# Designing a nanobody against a Thoeris anti-defense 2-like protein

A phenylalanine on a short helix marked one end of the site on this target, a Thoeris anti-defense 2-like domain-containing protein from Tenacibaculum. From there the surface ran along a serine-rich strand to loops and a neighboring strand bearing charged and amide side chains.

Target sequence: MDNNTSTVGTGRSLVDFGEAVKALKEGKRIQRRGWNGKGMFVFMQVPSSVPAEFVPKMSSLPETVKEAFSRRFDSMSKDLKGDADIRYQNQLAMVYPDNNIYGWLASPSDLLSEDWMILD

Starting nanobody: QVQLVESGGGLVQAGGSLRLSCGASGTTIPLPNMGWYRQASGKQRELVASIALNGEAMYADSVKGRFTISRDNAKNTVYLQMNSLKPEDTAVYYCKAVLSYRGRFSNYWGQGTQVTVSS

Here is the predicted structure of the unmutated complex.
Amino acid sequence: MDNNTSTVGTGRSLVDFGEAVKALKEGKRIQRRGWNGKGMFVFMQVPSSVPAEFVPKMSSLPETVKEAFSRRFDSMSKDLKGDADIRYQNQLAMVYPDNNIYGWLASPSDLLSEDWMILD
Amino acid sequence: QVQLVESGGGLVQAGGSLRLSCGASGTTIPLPNMGWYRQASGKQRELVASIALNGEAMYADSVKGRFTISRDNAKNTVYLQMNSLKPEDTAVYYCKAVLSYRGRFSNYWGQGTQVTVSS
């Protein structure tokens, strides 16, 4: 019998956060057992980027942020400017019942919990 | 090694259409950005369109409304639908892809495909 998994309530195995993180990196959703009735889950947003030349056209950035990036690009060496971009690294996000998405940080209790479910 | 292969270039009359394709091989990892650049004879290479992994597409002003970029993430392939072509669109078109691996971003370029728009 696998010590890292058990089947409770929903027919899904419970895992620790280490296994939950592995599933996140595979594009799967994760949920604490206590969130089950609320429709809440965590997922990993995959990386993306925007070329420097298109940053001024972005609707999602405030003008002051666009200006800050422009100064960063202007200060780059000539060798690097041809490939300059802004980079959105991996981030964790939580979906709430009202379809809002917010950034998510694991609490110490989340990190140590063993009641994680992996959702397909 | 990641390789980009463009196709779909050619000769077309003004007002016509072409569809460019670019497939990325040598990786199954999702690509944070794919895009198209072009270089006309005697000019600097310019960014035409890009599309992020989340589907956000952006265009140079000179092609907005005429060109549409799209991607198929399962195939790691990017497309450029070029409508209402003008002689000014004549150039070598290059595919570019951004790869993210273990938190590091790398850029890859295709060999280019010629598009010629006759009047």
């Amino acid at each position: 019998m696998d010590n890292n998994t058990s089947t409770v309530g929903t027919g899904r195995s419970l895992v620790d956060f280490g296994e939950a993180v592995k599933a996140l990196k595979e594009g799967k959703r994760i949920q604490r057992r206590g969130w089950n009735g609320k429709g809440m889950f965590v997922f990993m947003q995959v990386p993306s980027s925007v070329p420097a030349e298109f940053v001024p056209k972005m609707s999602s950035l405030p003008e002051t942020v666009k200006e800050a990036f422009s100064r960063r690009f202007d200060s780059m060496s000539k060798d690097l400017k041809g490939d300059a971009d802004i980079r959105y690294q991996n981030q964790l996000a939580m979906v709430y019942p009202d379809n809002n998405i917010y950034g998510w940080l694991a609490s110490p209790s989340d990190l140590l919990s063993e009641d994680w479910m992996i959702l397909d | 090694q990641v390789q980009l292969v463009e196709s779909g270039g050619g000769l077309v009359q003004a007002g016509g259409s072409l569809r460019l394709s670019c497939g990325a091989s040598g990786t199954t990892i999702p690509l944070p950005n794919m895009g198209w650049y072009r270089q006309a004879s005697g000019k600097q290479r310019e960014l035409v369109a890009s599309i992020a992994l989340n589907g956000e597409a952006m265009y140079a002003d000179s092609v907005k409304g005429r060109f549409t970029i799209s991607r198929d993430n399962a195939k790691n392939t990017v497309y450029l639908q070029m409508n209402s072509l003008k002689p000014e669109d004549t150039a070598v078109y290059y595919c570019k892809a951004v790869l993210s691996y273990r938190g590091r971003f790398s850029n890859y370029w295709g060999q280019g495909t010629q598009v010629t728009v006759s009047s």

All structures and effects on binding were computed by a model, and none was measured. Residues are numbered sequentially along each chain, without an antibody numbering scheme.

In the starting complex, binder L47, S50 and M58 gathered around that phenylalanine, target F54. Binder P32 and N33 in CDR1 hydrogen-bonded to the backbone of target S49, while binder D61 and K96 formed salt bridges with target K57 and D83, respectively. Each mutant was built on, and compared with, the current lead, the best design up to that point. All changes refer to the binder.

## I29R+G103R

I29R+G103R improved predicted binding and became the current lead. In CDR3, G103 had offered only a backbone hydrogen bond to target Q89. Arginine kept it, lay against Q89 and hydrogen-bonded to the side chain and backbone of target N90, as suits a long residue rich in donors. Position 29 in CDR1 made no steady contact in either form, so R103 was the likelier contributor, although the changes were not separated.

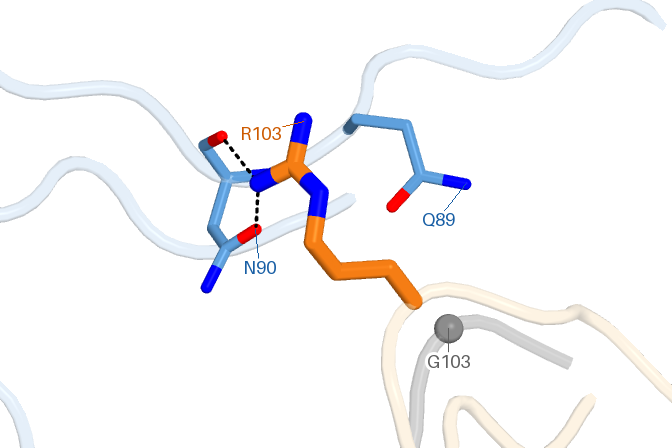
G103R beside target Q89 and N90, with the old side chain in gray, the new one in orange and target residues in blue. In every panel, a dashed line is a polar contact in that particular model; some don't hold up in repeat predictions, and the text doesn't count them.

## P32L+R103H

P32L+R103H scored far below the current lead, and the model could not place it reliably. P32 had rested on target P47 and S48 and paired backbones with S49. Leucine lacks the ring that restrains proline's backbone, and histidine lacks arginine's reach, so either change could have been responsible.

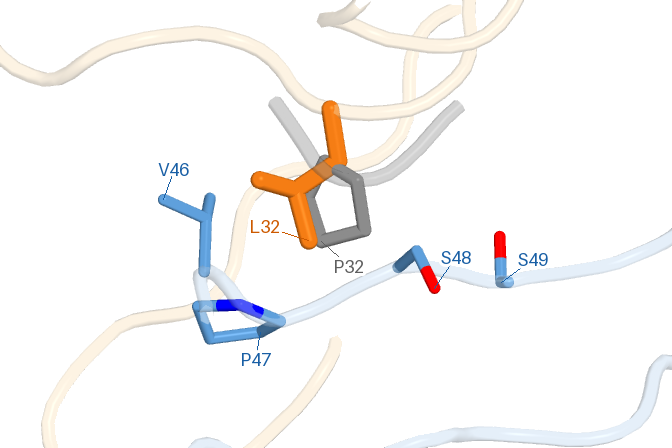
P32L with target V46, P47, S48 and S49.

## P32V+L53R+R103N

P32V+L53R+R103N was predicted to diminish binding. V32 still touched target P47, S48 and S49 but lost the backbone hydrogen bond. In CDR2, R53 only grazed target V46 and P47, a nonpolar patch that leucine had covered. N103 retained hydrogen bonds to target Q89 and N90 but no longer lay against Q89. The cost may have been spread over all these positions.

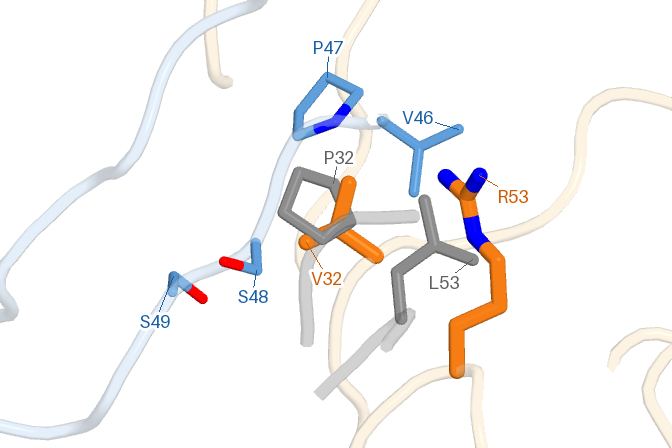
P32V and L53R with target V46, P47, S48 and S49.

## Y59G+K96I+R103L

Y59G+K96I+R103L gave a large predicted loss and no dependable binding orientation. Isoleucine could not reproduce the salt bridge from K96 to target D83, nor leucine the side-chain hydrogen bonding of R103 to target N90. Y59 had hardly met the target, though glycine might have loosened CDR2.

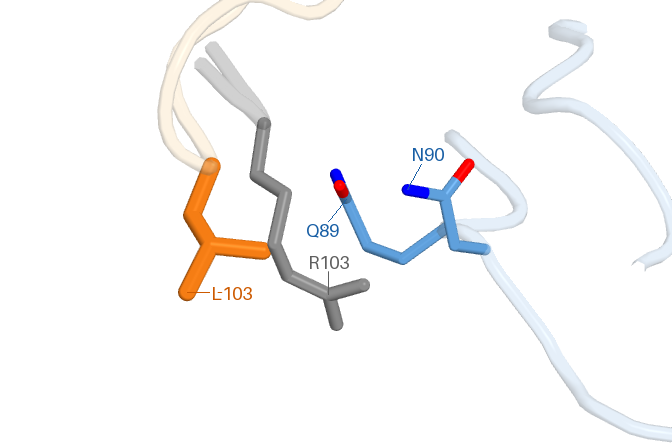
R103L with target Q89 and N90.

## P32D+L53H+R103D

Predicted binding was sharply reduced by P32D+L53H+R103D, which left the nanobody's position uncertain. Polar groups replaced the nonpolar side chains that had rested on target V46 and P47, and a short acceptor replaced the long donor facing target N90. Any of these mismatches might have contributed.

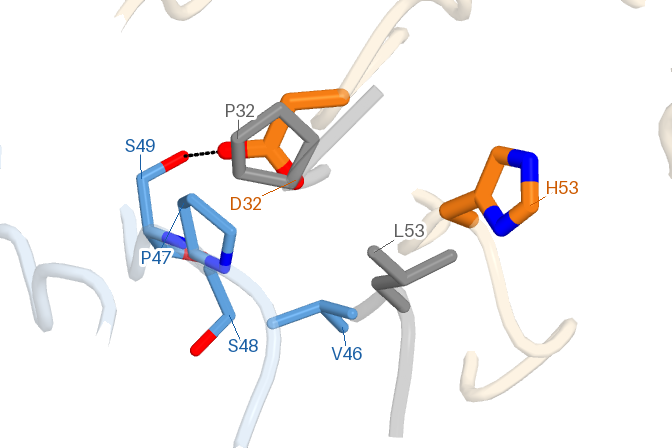
P32D and L53H with target V46, P47, S48 and S49.

## L53R+R103G+R104D

L53R+R103G+R104D was expected to hurt binding. R53 touched target V46 but no longer P47, and D104 lost the marginal contact of R104 with target Q89. Restoring G103 preserved the backbone bond to Q89 while removing the bonds to target N90. This was consistent with a useful arginine at 103, without proving it.

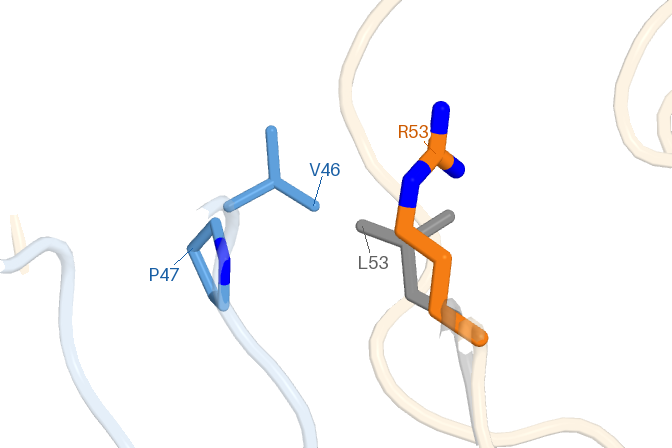
L53R with target V46 and P47.

## M58L+K96Y

M58L+K96Y left predicted binding essentially unchanged, so the current lead was retained. Leucine, nonpolar like methionine, stayed against target F54 and K57 but lost target M58. Y96 gave up the salt bridge to target D83. That bridge was apparently dispensable here, or was offset by new backbone hydrogen bonds from binder N54 to target S48 and binder Y59 to target K57.

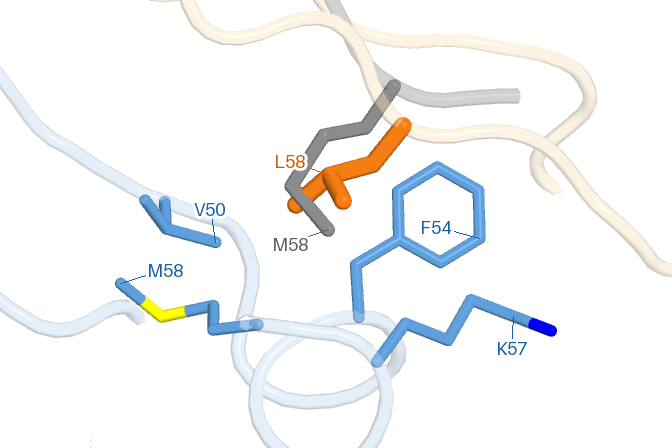
M58L with target V50, F54, K57 and M58.

## Y59D+N107L

Y59D+N107L scored about level with the current lead and was not kept. D59 only brushed target F54 and K57, as tyrosine had, and L107 in CDR3 leaned on target D83, as asparagine had. The salt bridge from binder K96 to D83 again disappeared at no evident net cost.

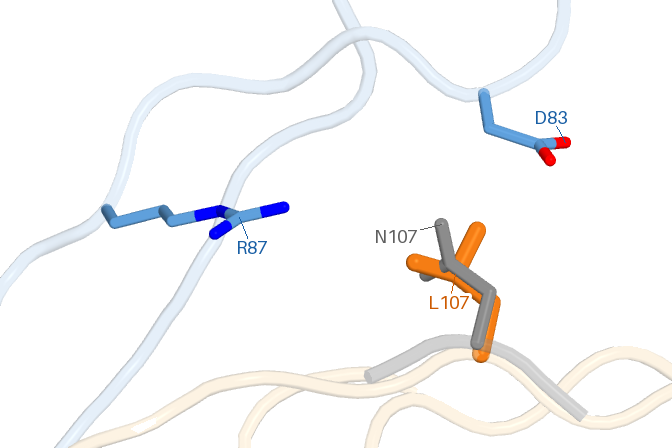
N107L with target D83 and R87.

## A52P+S100Y+N107K

A52P+S100Y+N107K was predicted to boost binding, and all three changes were carried forward. S100 had scarcely reached target P47. Tyrosine laid its ring against P47 and Q89 and hydrogen-bonded to Q89 and N90, matching a surface that was both nonpolar and polar. K107 added a hydrogen bond to the backbone of target D83 and a salt bridge with target D85, despite the positive target R87 nearby.

P52 made no steady contact, and binder P32 lost its backbone bond to target S49. The new CDR3 contacts therefore seemed the most plausible source of the gain.

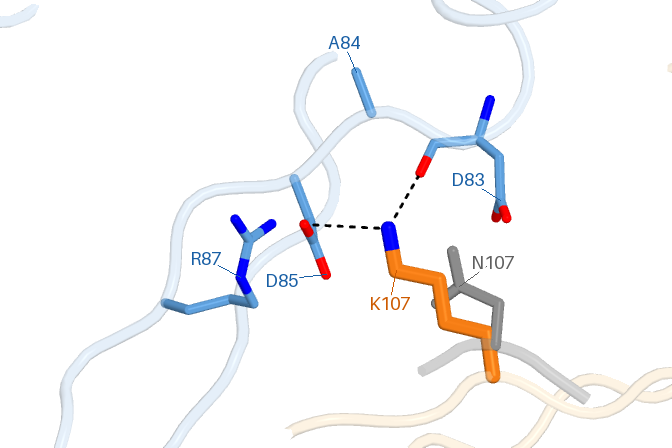
N107K with target D83, A84, D85 and R87.

## S50N+M58Y+R103K

S50N+M58Y+R103K produced a steep predicted loss, which the contacts did not explain. N50 stayed against target P51 and F54, Y58 extended its packing to target V50 and M58, and K103 kept the hydrogen bonds to target Q89 and N90. Binder V98 did slip off target S49, but overall this poorer mutant looked well connected.

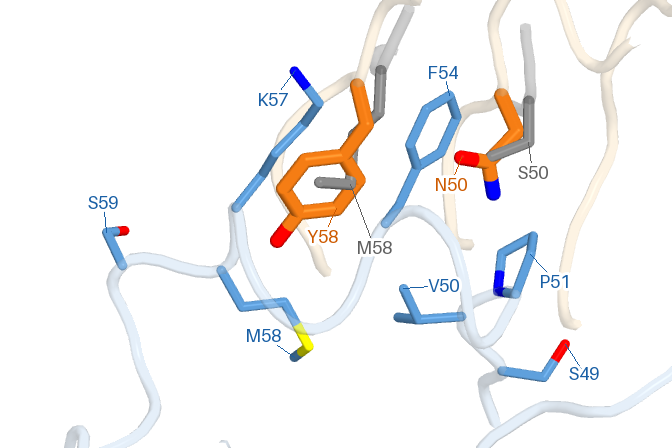
M58Y and S50N with target S49, V50, P51, F54, K57, M58 and S59.

## R29I+R103N+K107S

R29I+R103N+K107S scored below the current lead. Position 29 remained out of contact. N103 lost the hydrogen bond to target N90, while S107 lost the salt bridge to target D85 and hardly reached D83. Shortening both basic CDR3 side chains probably left their partners beyond reach.

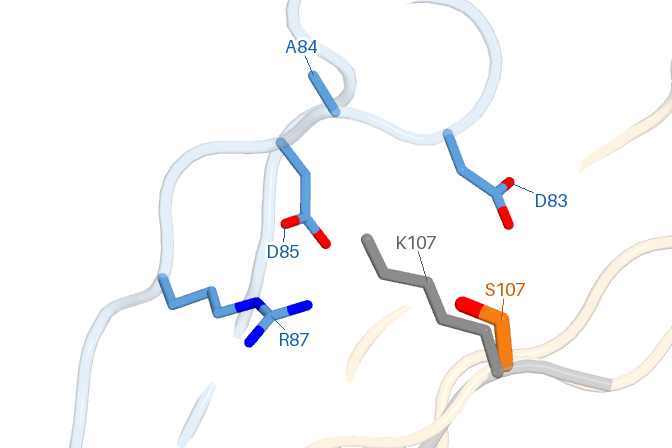
K107S with target D83, A84, D85 and R87.

## R29G+L53V

R29G+L53V brought a predicted gain and became the current lead. L53 had by now drifted out of steady contact, whereas the compact valine settled against target V46 and S48. Binder P32 recovered its backbone bond to target S49, binder E56 hydrogen-bonded to target S59, and binder M58 reached target V50. Valine may have let the loops sit more closely, although G29, itself out of contact, could also have helped by freeing CDR1.

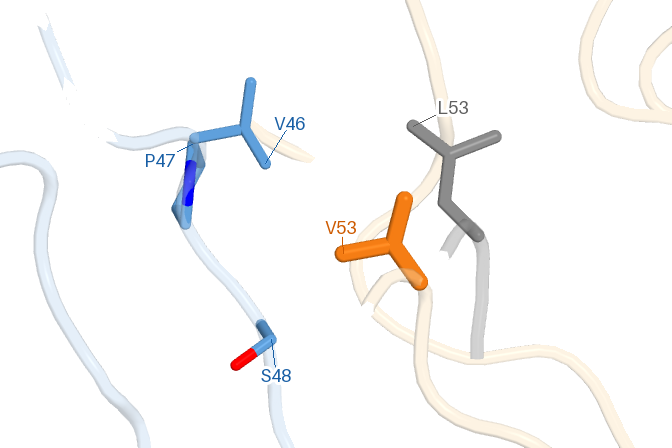
L53V with target V46, P47 and S48.

## P32Y+F105M

P32Y+F105M was expected to hurt binding severely, and no reliable complex emerged. F105 in CDR3 had spread its flat ring over target P47, R87 and Q89, a fit that flexible methionine might not match. Tyrosine at 32 may also have been too bulky for proline's place beside target P47 and S48.

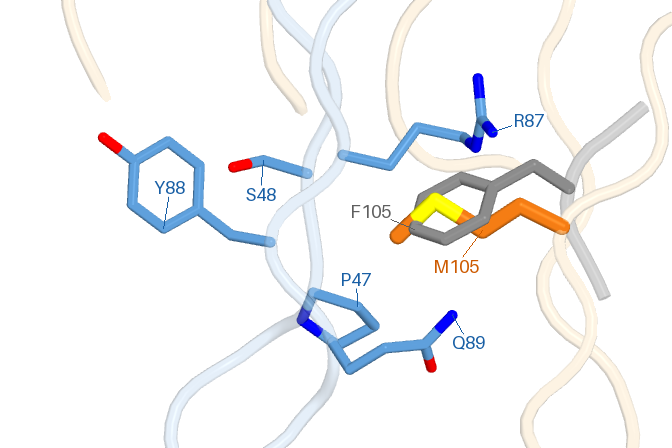
F105M with target P47, S48, R87, Y88 and Q89.

## V98G+Y100N

With V98G+Y100N, predicted binding was greatly reduced. N100 still touched target P47 and hydrogen-bonded to Q89, but lost its packing on Q89 and all contact with N90. Binder R103 also lost its bonds to those two residues. V98 had only skimmed target S49, so the spreading damage suggested that valine, the tyrosine ring or both helped to shape CDR3.

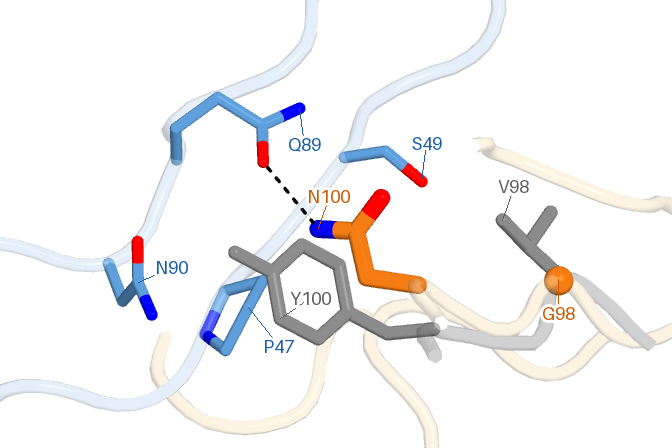
Y100N and V98G with target P47, S49, Q89 and N90.

## S50W+Y59W+F105Q

S50W+Y59W+F105Q was predicted to diminish binding. W50 kept contact with target P51 and F54 and added a hydrogen bond to the backbone of S49. W59 preserved the backbone bond to target K57 that Y59 now made. Q105 hydrogen-bonded to target D85 and R87 but left P47 and Q89, and binder P32 lost its hold on target P47 through S49. The new polar contacts apparently did not repay those losses.

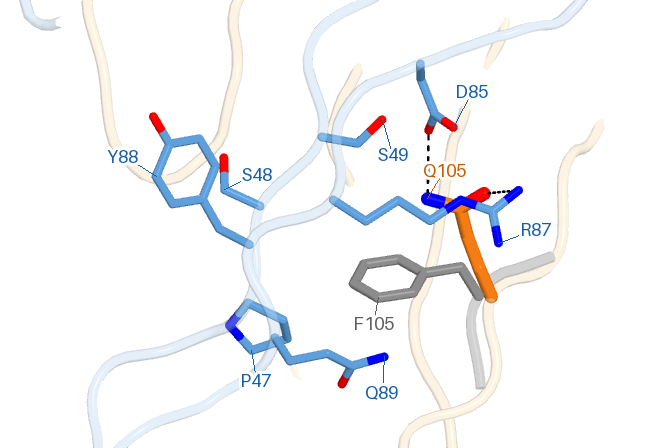
F105Q with target P47, S48, S49, D85, R87, Y88 and Q89.

## V98Y+Y100L+R103K

V98Y+Y100L+R103K fell far below the current lead in score, with no trustworthy placement on the target. Leucine removed the ring and hydroxyl that had engaged target Q89 and N90, while lysine altered the other residue facing that pair. Y98 added bulk near target S49. The individual effects could not be distinguished.

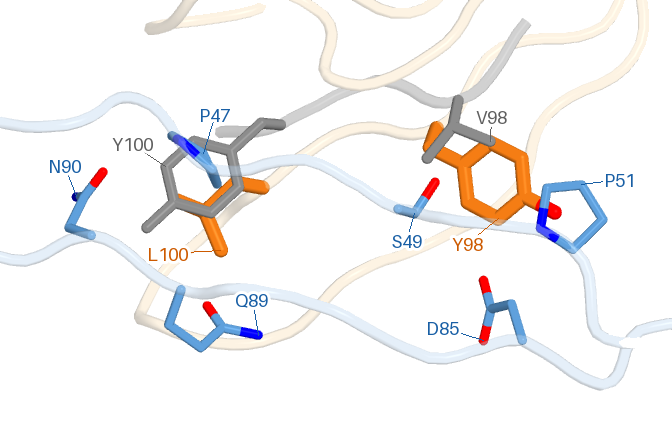
Y100L and V98Y with target P47, S49, P51, D85, Q89 and N90.

## P32G+Y59N+Y100F

A large predicted loss followed P32G+Y59N+Y100F. F100 packed against target P47, Q89 and N90 just as tyrosine had, but without a hydroxyl it made no hydrogen bonds. G32 lost steady contact, and neighboring binder N33 lost its bond to target S49. N59 kept the backbone bond to target K57, pointing to the missing hydroxyl, the missing proline or both as the likelier cause.

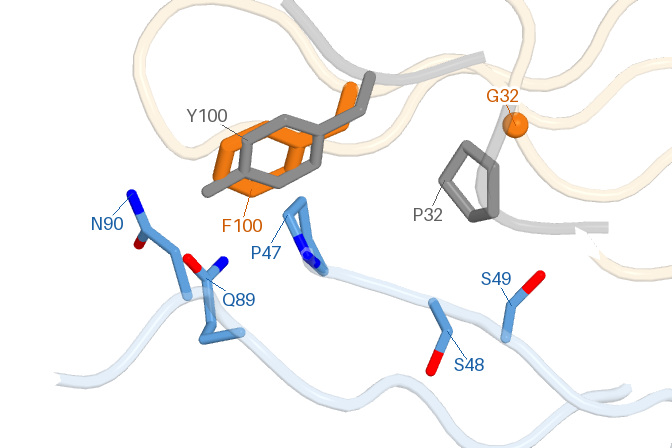
Y100F and P32G with target P47, S48, S49, Q89 and N90.

## R103K+F105Y

R103K+F105Y reduced predicted binding, although both changes were conservative. K103 retained the bonds to target Q89 and N90. Y105 hydrogen-bonded to the backbones of target S48 and Y88 and stayed against R87, but left P47 and Q89. As with Q105, trading packing for hydrogen bonds may have been unfavorable, though a cost from lysine could not be excluded.

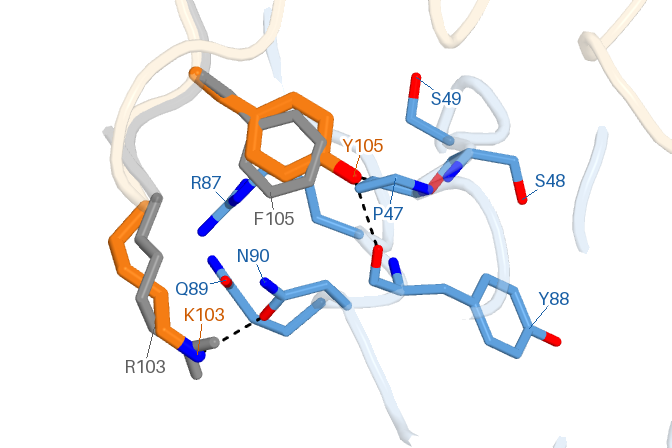
F105Y and R103K with target P47, S48, S49, R87, Y88, Q89 and N90.

## N33S+E56Y

N33S+E56Y scored below the current lead. Serine still touched target S49 but, perhaps because it was shorter, missed the hydrogen bond to its backbone. Y56 lost the glutamate's bond to target S59, and binder M58 withdrew from target K57 and M58. Both CDR1 and CDR2 thus appeared less well attached.

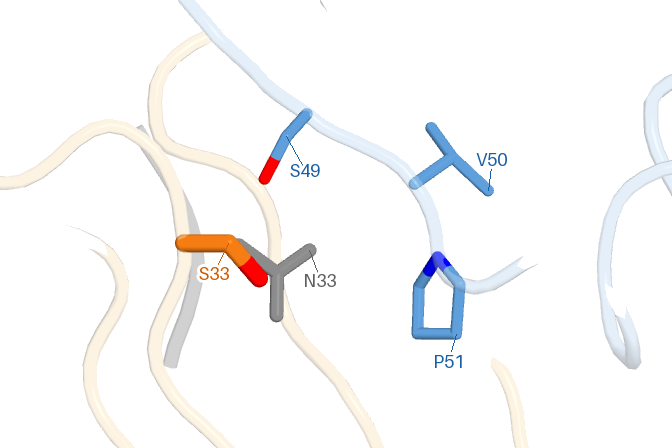
N33S with target S49, V50 and P51.

## The resulting design and the target's preferences

The best design was the lead established by R29G+L53V, carrying I29G+A52P+L53V+S100Y+G103R+N107K relative to the start. It scored far above the starting nanobody, and its interface was modelled with confidence.

Final nanobody: QVQLVESGGGLVQAGGSLRLSCGASGTTGPLPNMGWYRQASGKQRELVASIPVNGEAMYADSVKGRFTISRDNAKNTVYLQMNSLKPEDTAVYYCKAVLYYRRRFSKYWGQGTQVTVSS

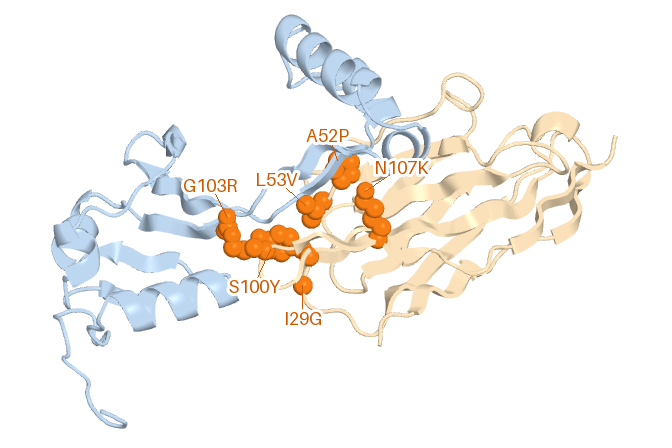
The whole final complex, with the target in pale blue, the binder in pale orange and side chains that differ from the start as orange spheres.

Because changes always came in groups, the preferences at single positions remained inferences. Around target P47, Q89 and N90, the predictions favored a CDR3 combining rings with hydrogen-bond donors: tyrosine at 100, arginine at 103 and phenylalanine at 105. Lysine at 107 suited the acidic target D83 and D85, while the salt bridge from binder K96 seemed less important.

Along target V46 to S49, they favored proline at 32, asparagine at 33 for backbone hydrogen bonding, and a compact nonpolar valine at 53. Around target F54, the best design retained binder L47, a small S50 and a nonpolar M58, flanked by binder E56 and D61 pairing with target S59 and K57.

The predictions argued against replacing binder P32, putting charge at 53, enlarging position 50, removing the ring or hydroxyl at 100, shortening R103, or exchanging the packing of F105 for extra hydrogen bonds.